Designing a minibinder against ribosome-binding factor A

Target, ribosome-binding factor A from Clostridia: MGYRANRLGEEIKRIVTDLLRTEIKDPRISPFTTVTEVDVSKDLRYAKIYVSVLGEREEQQRTLEGLQNASGFIRSELGKQIRLRYNPEITFCLDSSIQHGLKINQILHDLAKEQE

Starting minibinder, 94 residues: GNKFVRAVKKFIKAAKRIVKKNFSKDSADYDFLSRSVKYLAKHLKKVEKSGGDPDDKLLVLQLAIMSYDQMNQALPPSNKKDKKELRKLIKKIV

Folding the sequences together gives this model.
Amino acid sequence: MGYRANRLGEEIKRIVTDLLRTEIKDPRISPFTTVTEVDVSKDLRYAKIYVSVLGEREEQQRTLEGLQNASGFIRSELGKQIRLRYNPEITFCLDSSIQHGLKINQILHDLAKEQE
Amino acid sequence: GNKFVRAVKKFIKAAKRIVKKNFSKDSADYDFLSRSVKYLAKHLKKVEKSGGDPDDKLLVLQLAIMSYDQMNQALPPSNKKDKKELRKLIKKIV
């Protein structure tokens, strides 16, 4: 078994990010949802998926509800794409410590570097 | 004033046109980017209704920057014209 918790967390982050863009169409989920971190237990049985949601508190709460409603689908897709013998149980948590500020600063920095 | 609202409206109008031009209506990119622009437009209406509330404006500014980034990533590198237009419009907002 070549996977470690850190590597699995990075793979889950990438896959969930792609699924939110391409497969999940629940209207409760804001298109401004960013997966900020995935914390995988040492035994690889549990994954906490942290998300930052731009929007008002009600939109953030609805996004979390939509993500939980989609969790069965997301778990199934993780098993297909990573080819795990045992799919982790997943839960979604709001990441209130990040307000997209770092990403926004990066975008603004890139805009300043490009020609006008 | 209304300079902010007008600049965001110009961005939204261009974004809608660029999405329709570059992506099939059946595509995942069309669906995602269209929802992103609709979400931005919804919050711009809140700014208009509130008479320019600073917290509403801040959220719209953040949404516009993120929508720009989403579109810039989705458009192929070869489409320099549409990317340049979006960049010009977002710079008038920020």
């Amino acid at each position: 078994m070549g996977y470690r918790a850190n590597r699995l967390g990075e793979e889950i982050k990438r896959i969930v990010t792609d699924l939110l863009r391409t497969e999940i169409k629940d209207p409760r989920i804001s298109p401004f949802t960013t997966v900020t971190e995935v914390d995988v237990s040492k035994d690889l049985r549990y994954a906490k998926i942290y998300v930052s949601v731009l929007g008002e508190r009600e939109e953030q709460q609805r996004t979390l509800e939509g993500l939980q409603n989609a969790s069965g689908f997301i778990r199934s897709e993780l098993g297909k794409q990573i080819r795990l013998r045992y799919n982790p149980e997943i839960t979604f948590c709001l990441d209130s410590s990040i307000q997209h500020g770092l990403k926004i600063n990066q975008i603004l920095h890139d805009l300043a570097k490009e020609q006008e | 004033g209304n300079k902010f609202v007008r600049a965001v409206k110009k961005f939204i109008k261009a974004a809608k046109r660029i999405v329709k031009k570059n992506f099939s209506k059946d595509s995942a990119d069309y669906d995602f980017l269209s929802r992103s622009v609709k979400y931005l437009a919804k919050h711009l209406k809140k700014v208009e209704k509130s008479g320019g509330d600073p917290d509403d404006k801040l959220l719209v500014l953040q949404l516009a920057i993120m929508s720009y980034d989403q579109m810039n990533q989705a458009l192929p590198p070869s489409n320099k014209k549409d990317k340049k237009e979006l960049r010009k419009l977002i710079k008038k907002i920020v």

The target site includes a loop carrying P31 and F32, a stretch from L54 to the acidic E56 and E59, helical residues R21 and T22, and a largely hydrophobic helix face bearing K103, I104, I107, L108 and L111. The binder meets it with helices 2, 3 and 4. All structures and binding changes here are computed, not observed.

Edits always name binder residues. Each design is compared with the reference, the best design so far, beginning with the starting sequence.

1. Binder K42 pairs with target E59, Q70 touches target F32 and hydrogen-bonds to the target's P31 backbone, and I90 meets target L111. Does K42R+Q70M+I90W favour binding or disfavour it? Result: The prediction disfavours it. W90 adds target L108, but the salt bridge and hydrogen bond vanish, and binder S67, Y68 and V94 lose contacts. These losses may outweigh the gain.

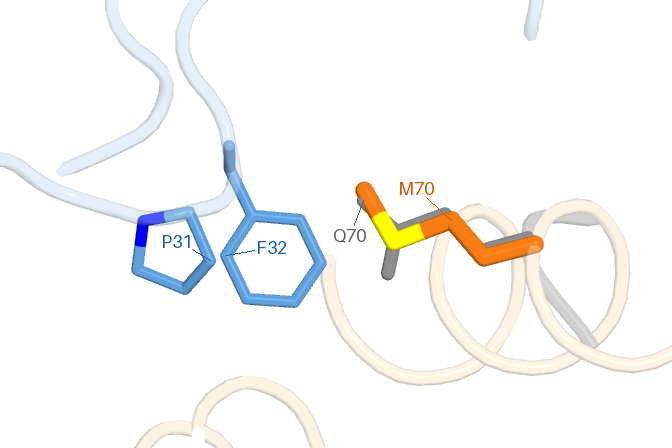
Q70M beside target P31 and F32, with the old side chain gray, the new one orange and target residues blue. Only one of the repeated predictions is pictured each time, with dashes for its possible hydrogen bonds; the text counts only contacts that most of the models share.

2. Binder Q62, in helix 3, rests against target L54 and I104. Is Q62L cause for worry? Result: Yes, binding is predicted to worsen. Leucine keeps both neighbours, while binder R87 trades its salt bridge with target E114 for a bond to the target's D110 backbone. The local contacts do not explain the decline.

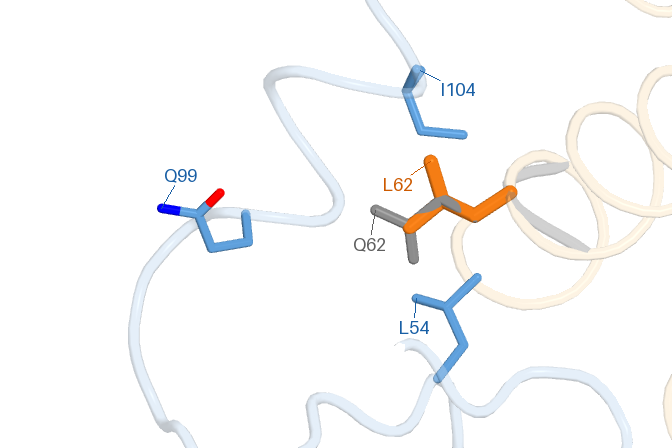
Q62L with target L54, Q99 and I104.

3. Binder S67, in helix 3, lies against target F32. What does S67A do to affinity? Result: It raises predicted affinity, and this becomes the reference. Alanine keeps the contact, and probably suits the aromatic ring better than a hydroxyl that must shed water.

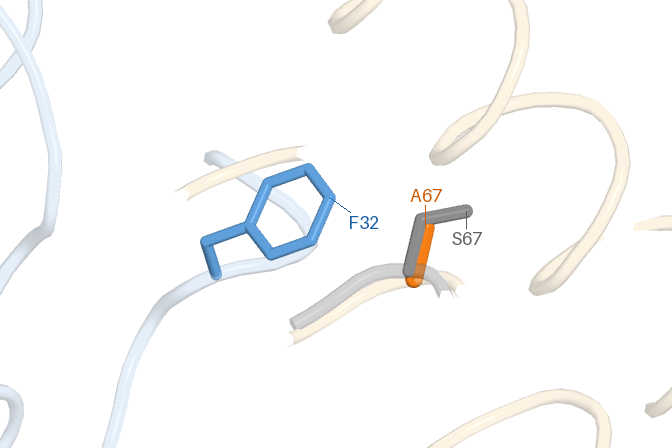
S67A next to target F32.

4. Binder Y39 lies along target S30, P31, F32 and E59, hydrogen-bonding to the last; Q62 meets target L54 and I104; Q73 has no lasting partner. Would dropping Y39F+Q62M+Q73E mean missing a better binder? Result: Yes, modelled binding improves, and all three edits carry forward. F39 and M62 keep the packing, the hydrogen bond goes, and E73 finds no stable partner here. Less polar packing may help, though no edit is isolated.

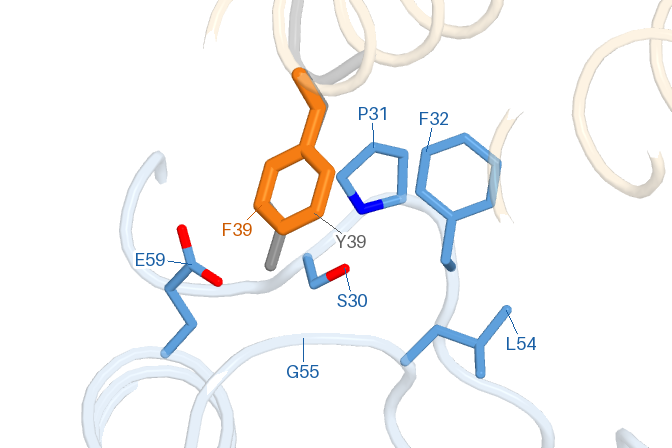
Y39F among target S30, P31, F32 and E59.

5. Binder N2, in helix 1, has no sustained target contact. Does N2G favour binding or disfavour it? Result: Neither, the prediction suggests, so the reference stays. Glycine is equally uninvolved, which probably explains this.

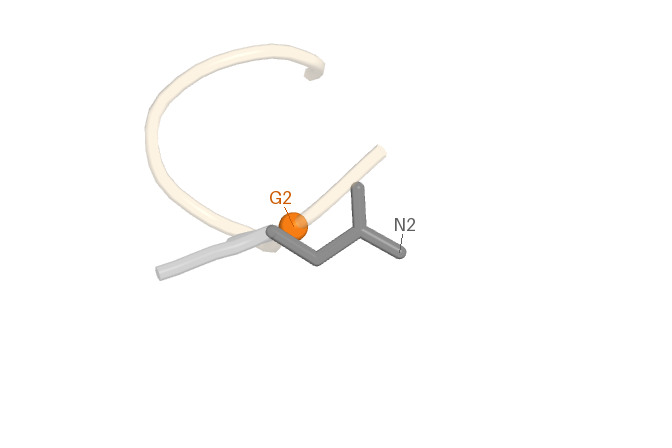
N2G, with no target residue near enough to draw.

6. Binder I65, in helix 3, nestles against target I104, I107 and L108. Is I65V cause for worry? Result: No, computed binding is about the same, and the reference stays. The shorter valine loses target L108, while binder K91 gains a bond to the target's E114 backbone. The lost contact seems dispensable or compensated.

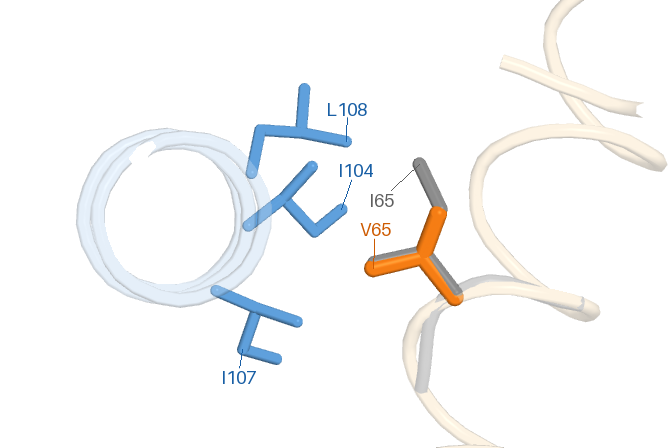
I65V facing target I104, I107 and L108.

7. Binder F39 covers target S30, P31, F32 and E59; A67 touches target F32; D69 pairs with target K103 and touches target I107. What does F39N+A67M+D69R do to affinity? Result: It lowers predicted affinity. M67 keeps its contact, but N39 loses target S30 and P31 while bonding to target E59, and R69 puts positive charge beside target K103. Reduced packing and repulsion are plausible causes.

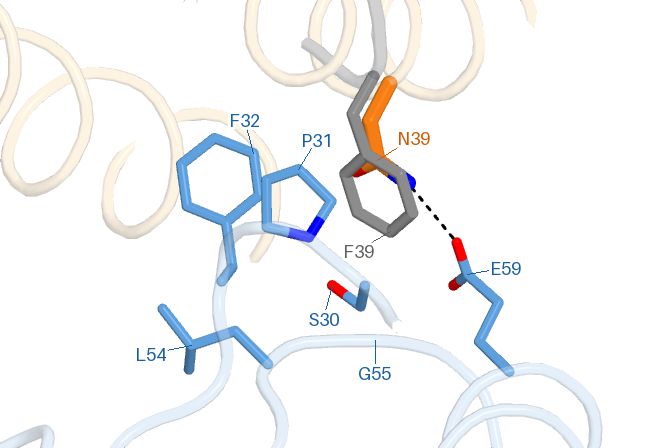
F39N with target S30, P31, F32 and E59.

8. Binder F39 and A67 both touch target F32, M62 meets target L54 and I104, and E73 lacks a regular partner. Would dropping F39Y+M62L+A67S+E73T mean missing a better binder? Result: No, modelled binding declines sharply. Packing partners persist, and Y39 regains its hydrogen bond to target E59. Designs 2 and 3 cast suspicion on L62 and S67, but the contacts do not explain so large a loss.

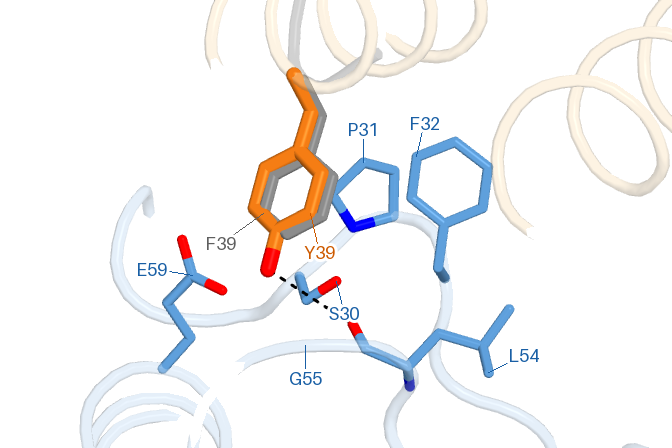
F39Y beside target S30, P31, F32 and E59.

9. Binder F32 rests on target R21 and P31, L59 meets target G55, A74 grazes target R21, and R87 bonds to the target backbone at L111 and K113. Does F32H+L59F+A74I+R87G favour binding or disfavour it? Result: The prediction strongly disfavours it. F59 and I74 add packing, but H32 loses target R21, G87 loses the backbone bonds, and salt bridges to target K25 and E59 disappear. Glycine may also loosen helix 4.

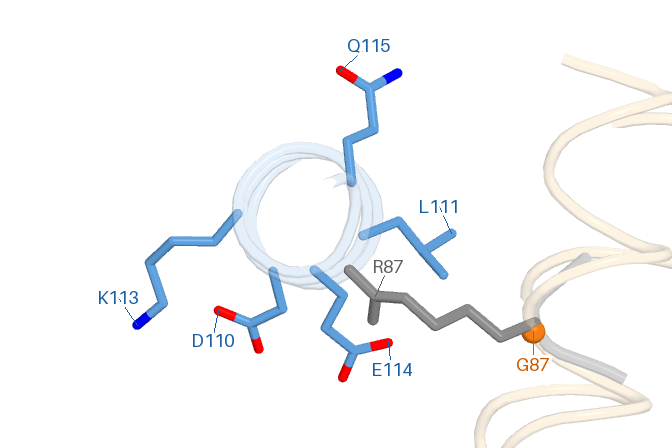
R87G near target L111, K113 and E114.

10. Binder L59 touches target G55, while I65, D69 and R87 line the target helix from K103 onward. Is L59G+I65L+D69N+R87I cause for worry? Result: Yes, binding is predicted to worsen greatly. L65 keeps its partners, but G59 loses contact, N69 gives up the salt bridge to target K103, and I87 touches target L111 and E114 without backbone bonds. The remaining packing apparently cannot cover these losses.

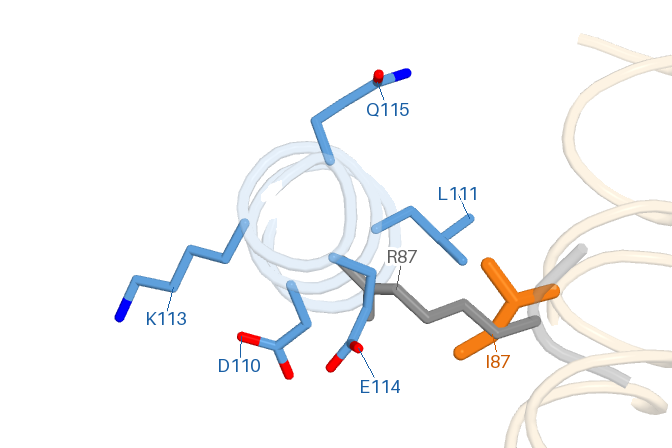
R87I near target L111, K113 and E114.

11. Binder G1, A15 and K88 make no persistent target contact; I65 meets target I104, I107 and L108. What does G1S+A15L+I65V+K88R do to affinity? Result: It raises predicted affinity, and all four edits enter the reference. V65 again loses target L108, and the others gain no partners. Since I65V alone is about neutral, the others probably contribute, perhaps through the binder's fold; the contacts offer no explanation.

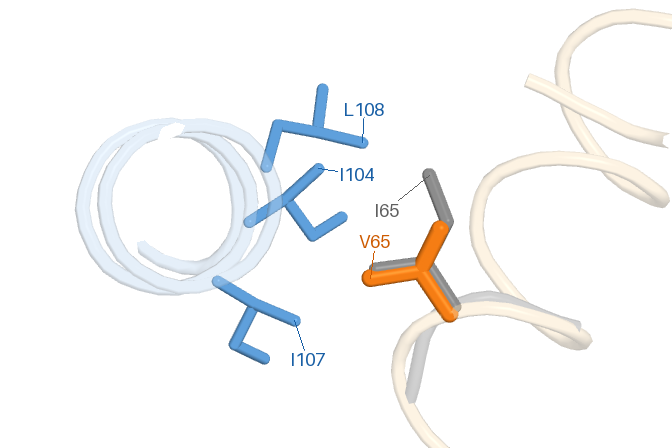
I65V against target I104, I107 and L108.

12. Binder L33 brushes target R21, A67 meets target F32, and Y68 lies on target I107 and L111. Would dropping L33F+A67Q+Y68F mean missing a better binder? Result: No, modelled binding declines. F33 sits more firmly on target R21, and Q67 and F68 keep their partners, but binder Q70 loses its hold on target P31 and F32. The larger Q67 may crowd it.

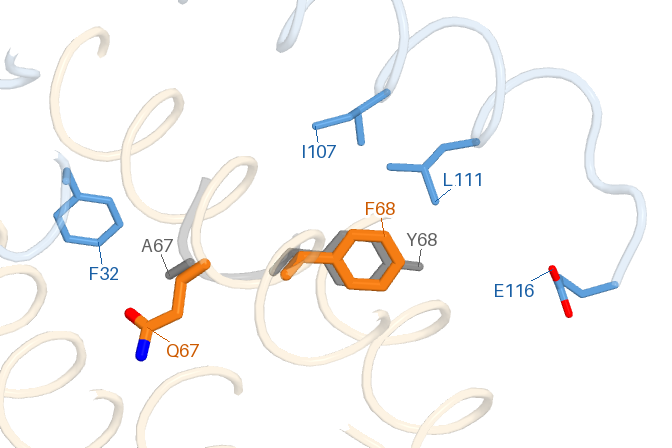
Y68F+A67Q with target F32, I107 and L111.

13. Binder L59, A67 and I90 touch target G55, F32 and L111, respectively. Does L59H+A67L+I90A favour binding or disfavour it? Result: The prediction strongly disfavours it. Each new residue keeps its partner, but binder K42 loses its salt bridge to target E59 and binder H43 leaves target E56. The altered side chains may shift how the binder sits.

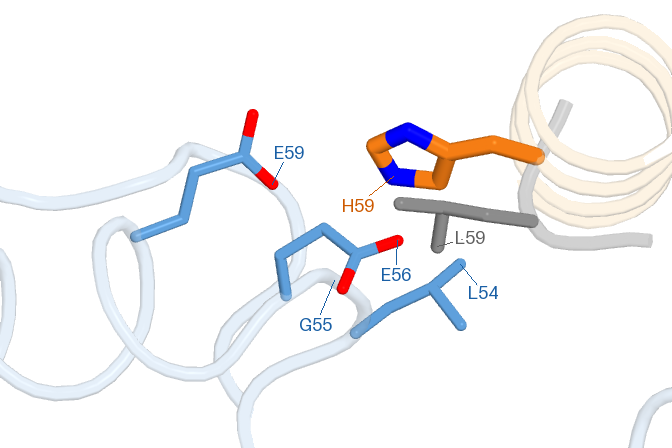
L59H beside target L54, G55, E56 and E59.

14. Binder H43 touches target E56 and bonds to target E59, L63 meets target F32 and L54, and R87 bonds to the target's L111 backbone. Is H43N+L63W+R87I cause for worry? Result: Yes, binding is predicted to be far weaker. W63 adds a bond to the target's L54 backbone, but N43 disengages, I87 loses the hydrogen bond, and binder K42 and K46 lose their salt bridges. Releasing the acidic patch is probably costly.

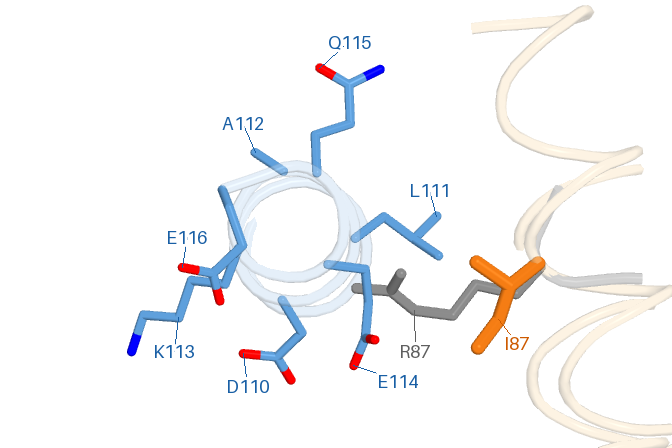
R87I with target L111, E114 and E116.

15. Binder F39 covers target S30 to F32 and E59, D56 sits near the like-charged target E56, M62 meets target L54 and I104, and P77 has no lasting partner. What does F39Y+D56K+M62Q+P77A do to affinity? Result: It leaves predicted affinity about unchanged, and the reference stays. K56 pairs with target E56, Y39 bonds to target E59, and Q62 keeps its neighbours. The new salt bridge might offset undoing two edits from design 4.

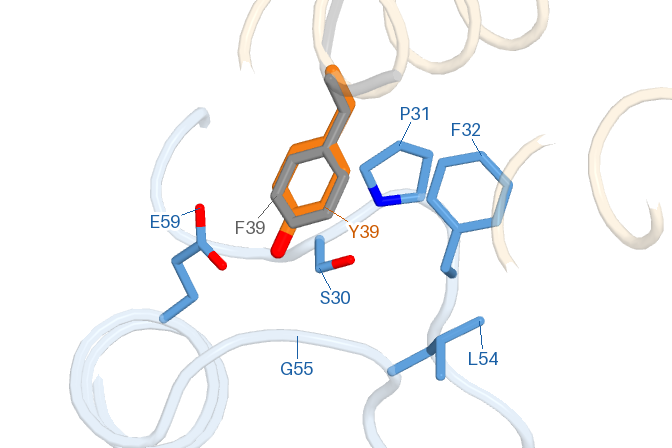
F39Y among target S30, P31, F32 and E59.

16. Binder A28, in helix 2, sits against target T22. Would dropping A28Y mean missing a better binder? Result: No, modelled binding falls steeply. Tyrosine also reaches target E23 and K25, bonding to the former's backbone, yet binder F39 loses target S30 and P31. The bulky ring may lever helix 2 off that loop.

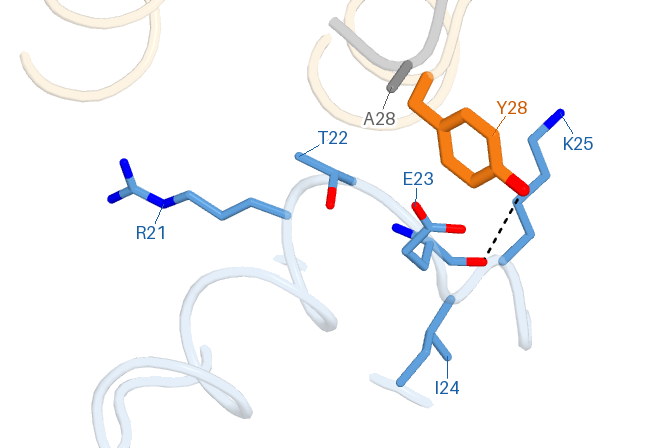
A28Y beside target T22, E23 and K25.

The best overall is design 11, predicted to bind far better than the start. It carries G1S+A15L+Y39F+Q62M+I65V+S67A+Q73E+K88R.

Final sequence: SNKFVRAVKKFIKALKRIVKKNFSKDSADYDFLSRSVKFLAKHLKKVEKSGGDPDDKLLVLMLAVMAYDQMNEALPPSNKKDKKELRRLIKKIV

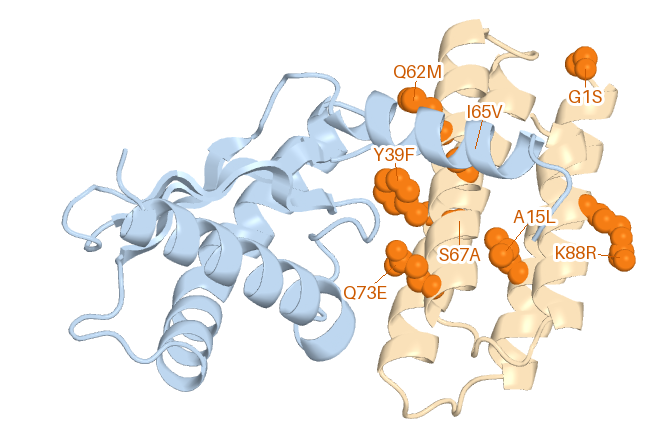
The final complex, with the target pale blue, the binder pale orange and side chains that differ from the start as orange spheres.

The predictions favour a hydrophobic centre. Binder F32, F39, L59, M62, L63 and M66 cover the target around P31, F32, L54 and I104, while binder V65, Y68, I90 and V94 follow the target helix to L111. The clearest single gain is a small, nonpolar alanine at binder position 67. Position 65 accepts isoleucine or valine.

Around this centre, they favour complementary polar groups: binder K42, H43 and K46 at target E56 and E59; binder D69 at target K103; and binder D29, D31 and E73 at target R21 and K25. Binder Q70 and R87 supply hydrogen bonds to the target backbone.

Single edits argue against tyrosine at binder position 28 and leucine at 62. Combined edits suggest, less certainly, avoiding bulk at 67, positive charge at 69, a small polar residue at 39, and removal of H43, Q70 or R87. Added contacts tend not to improve predicted binding when established ones are lost in exchange.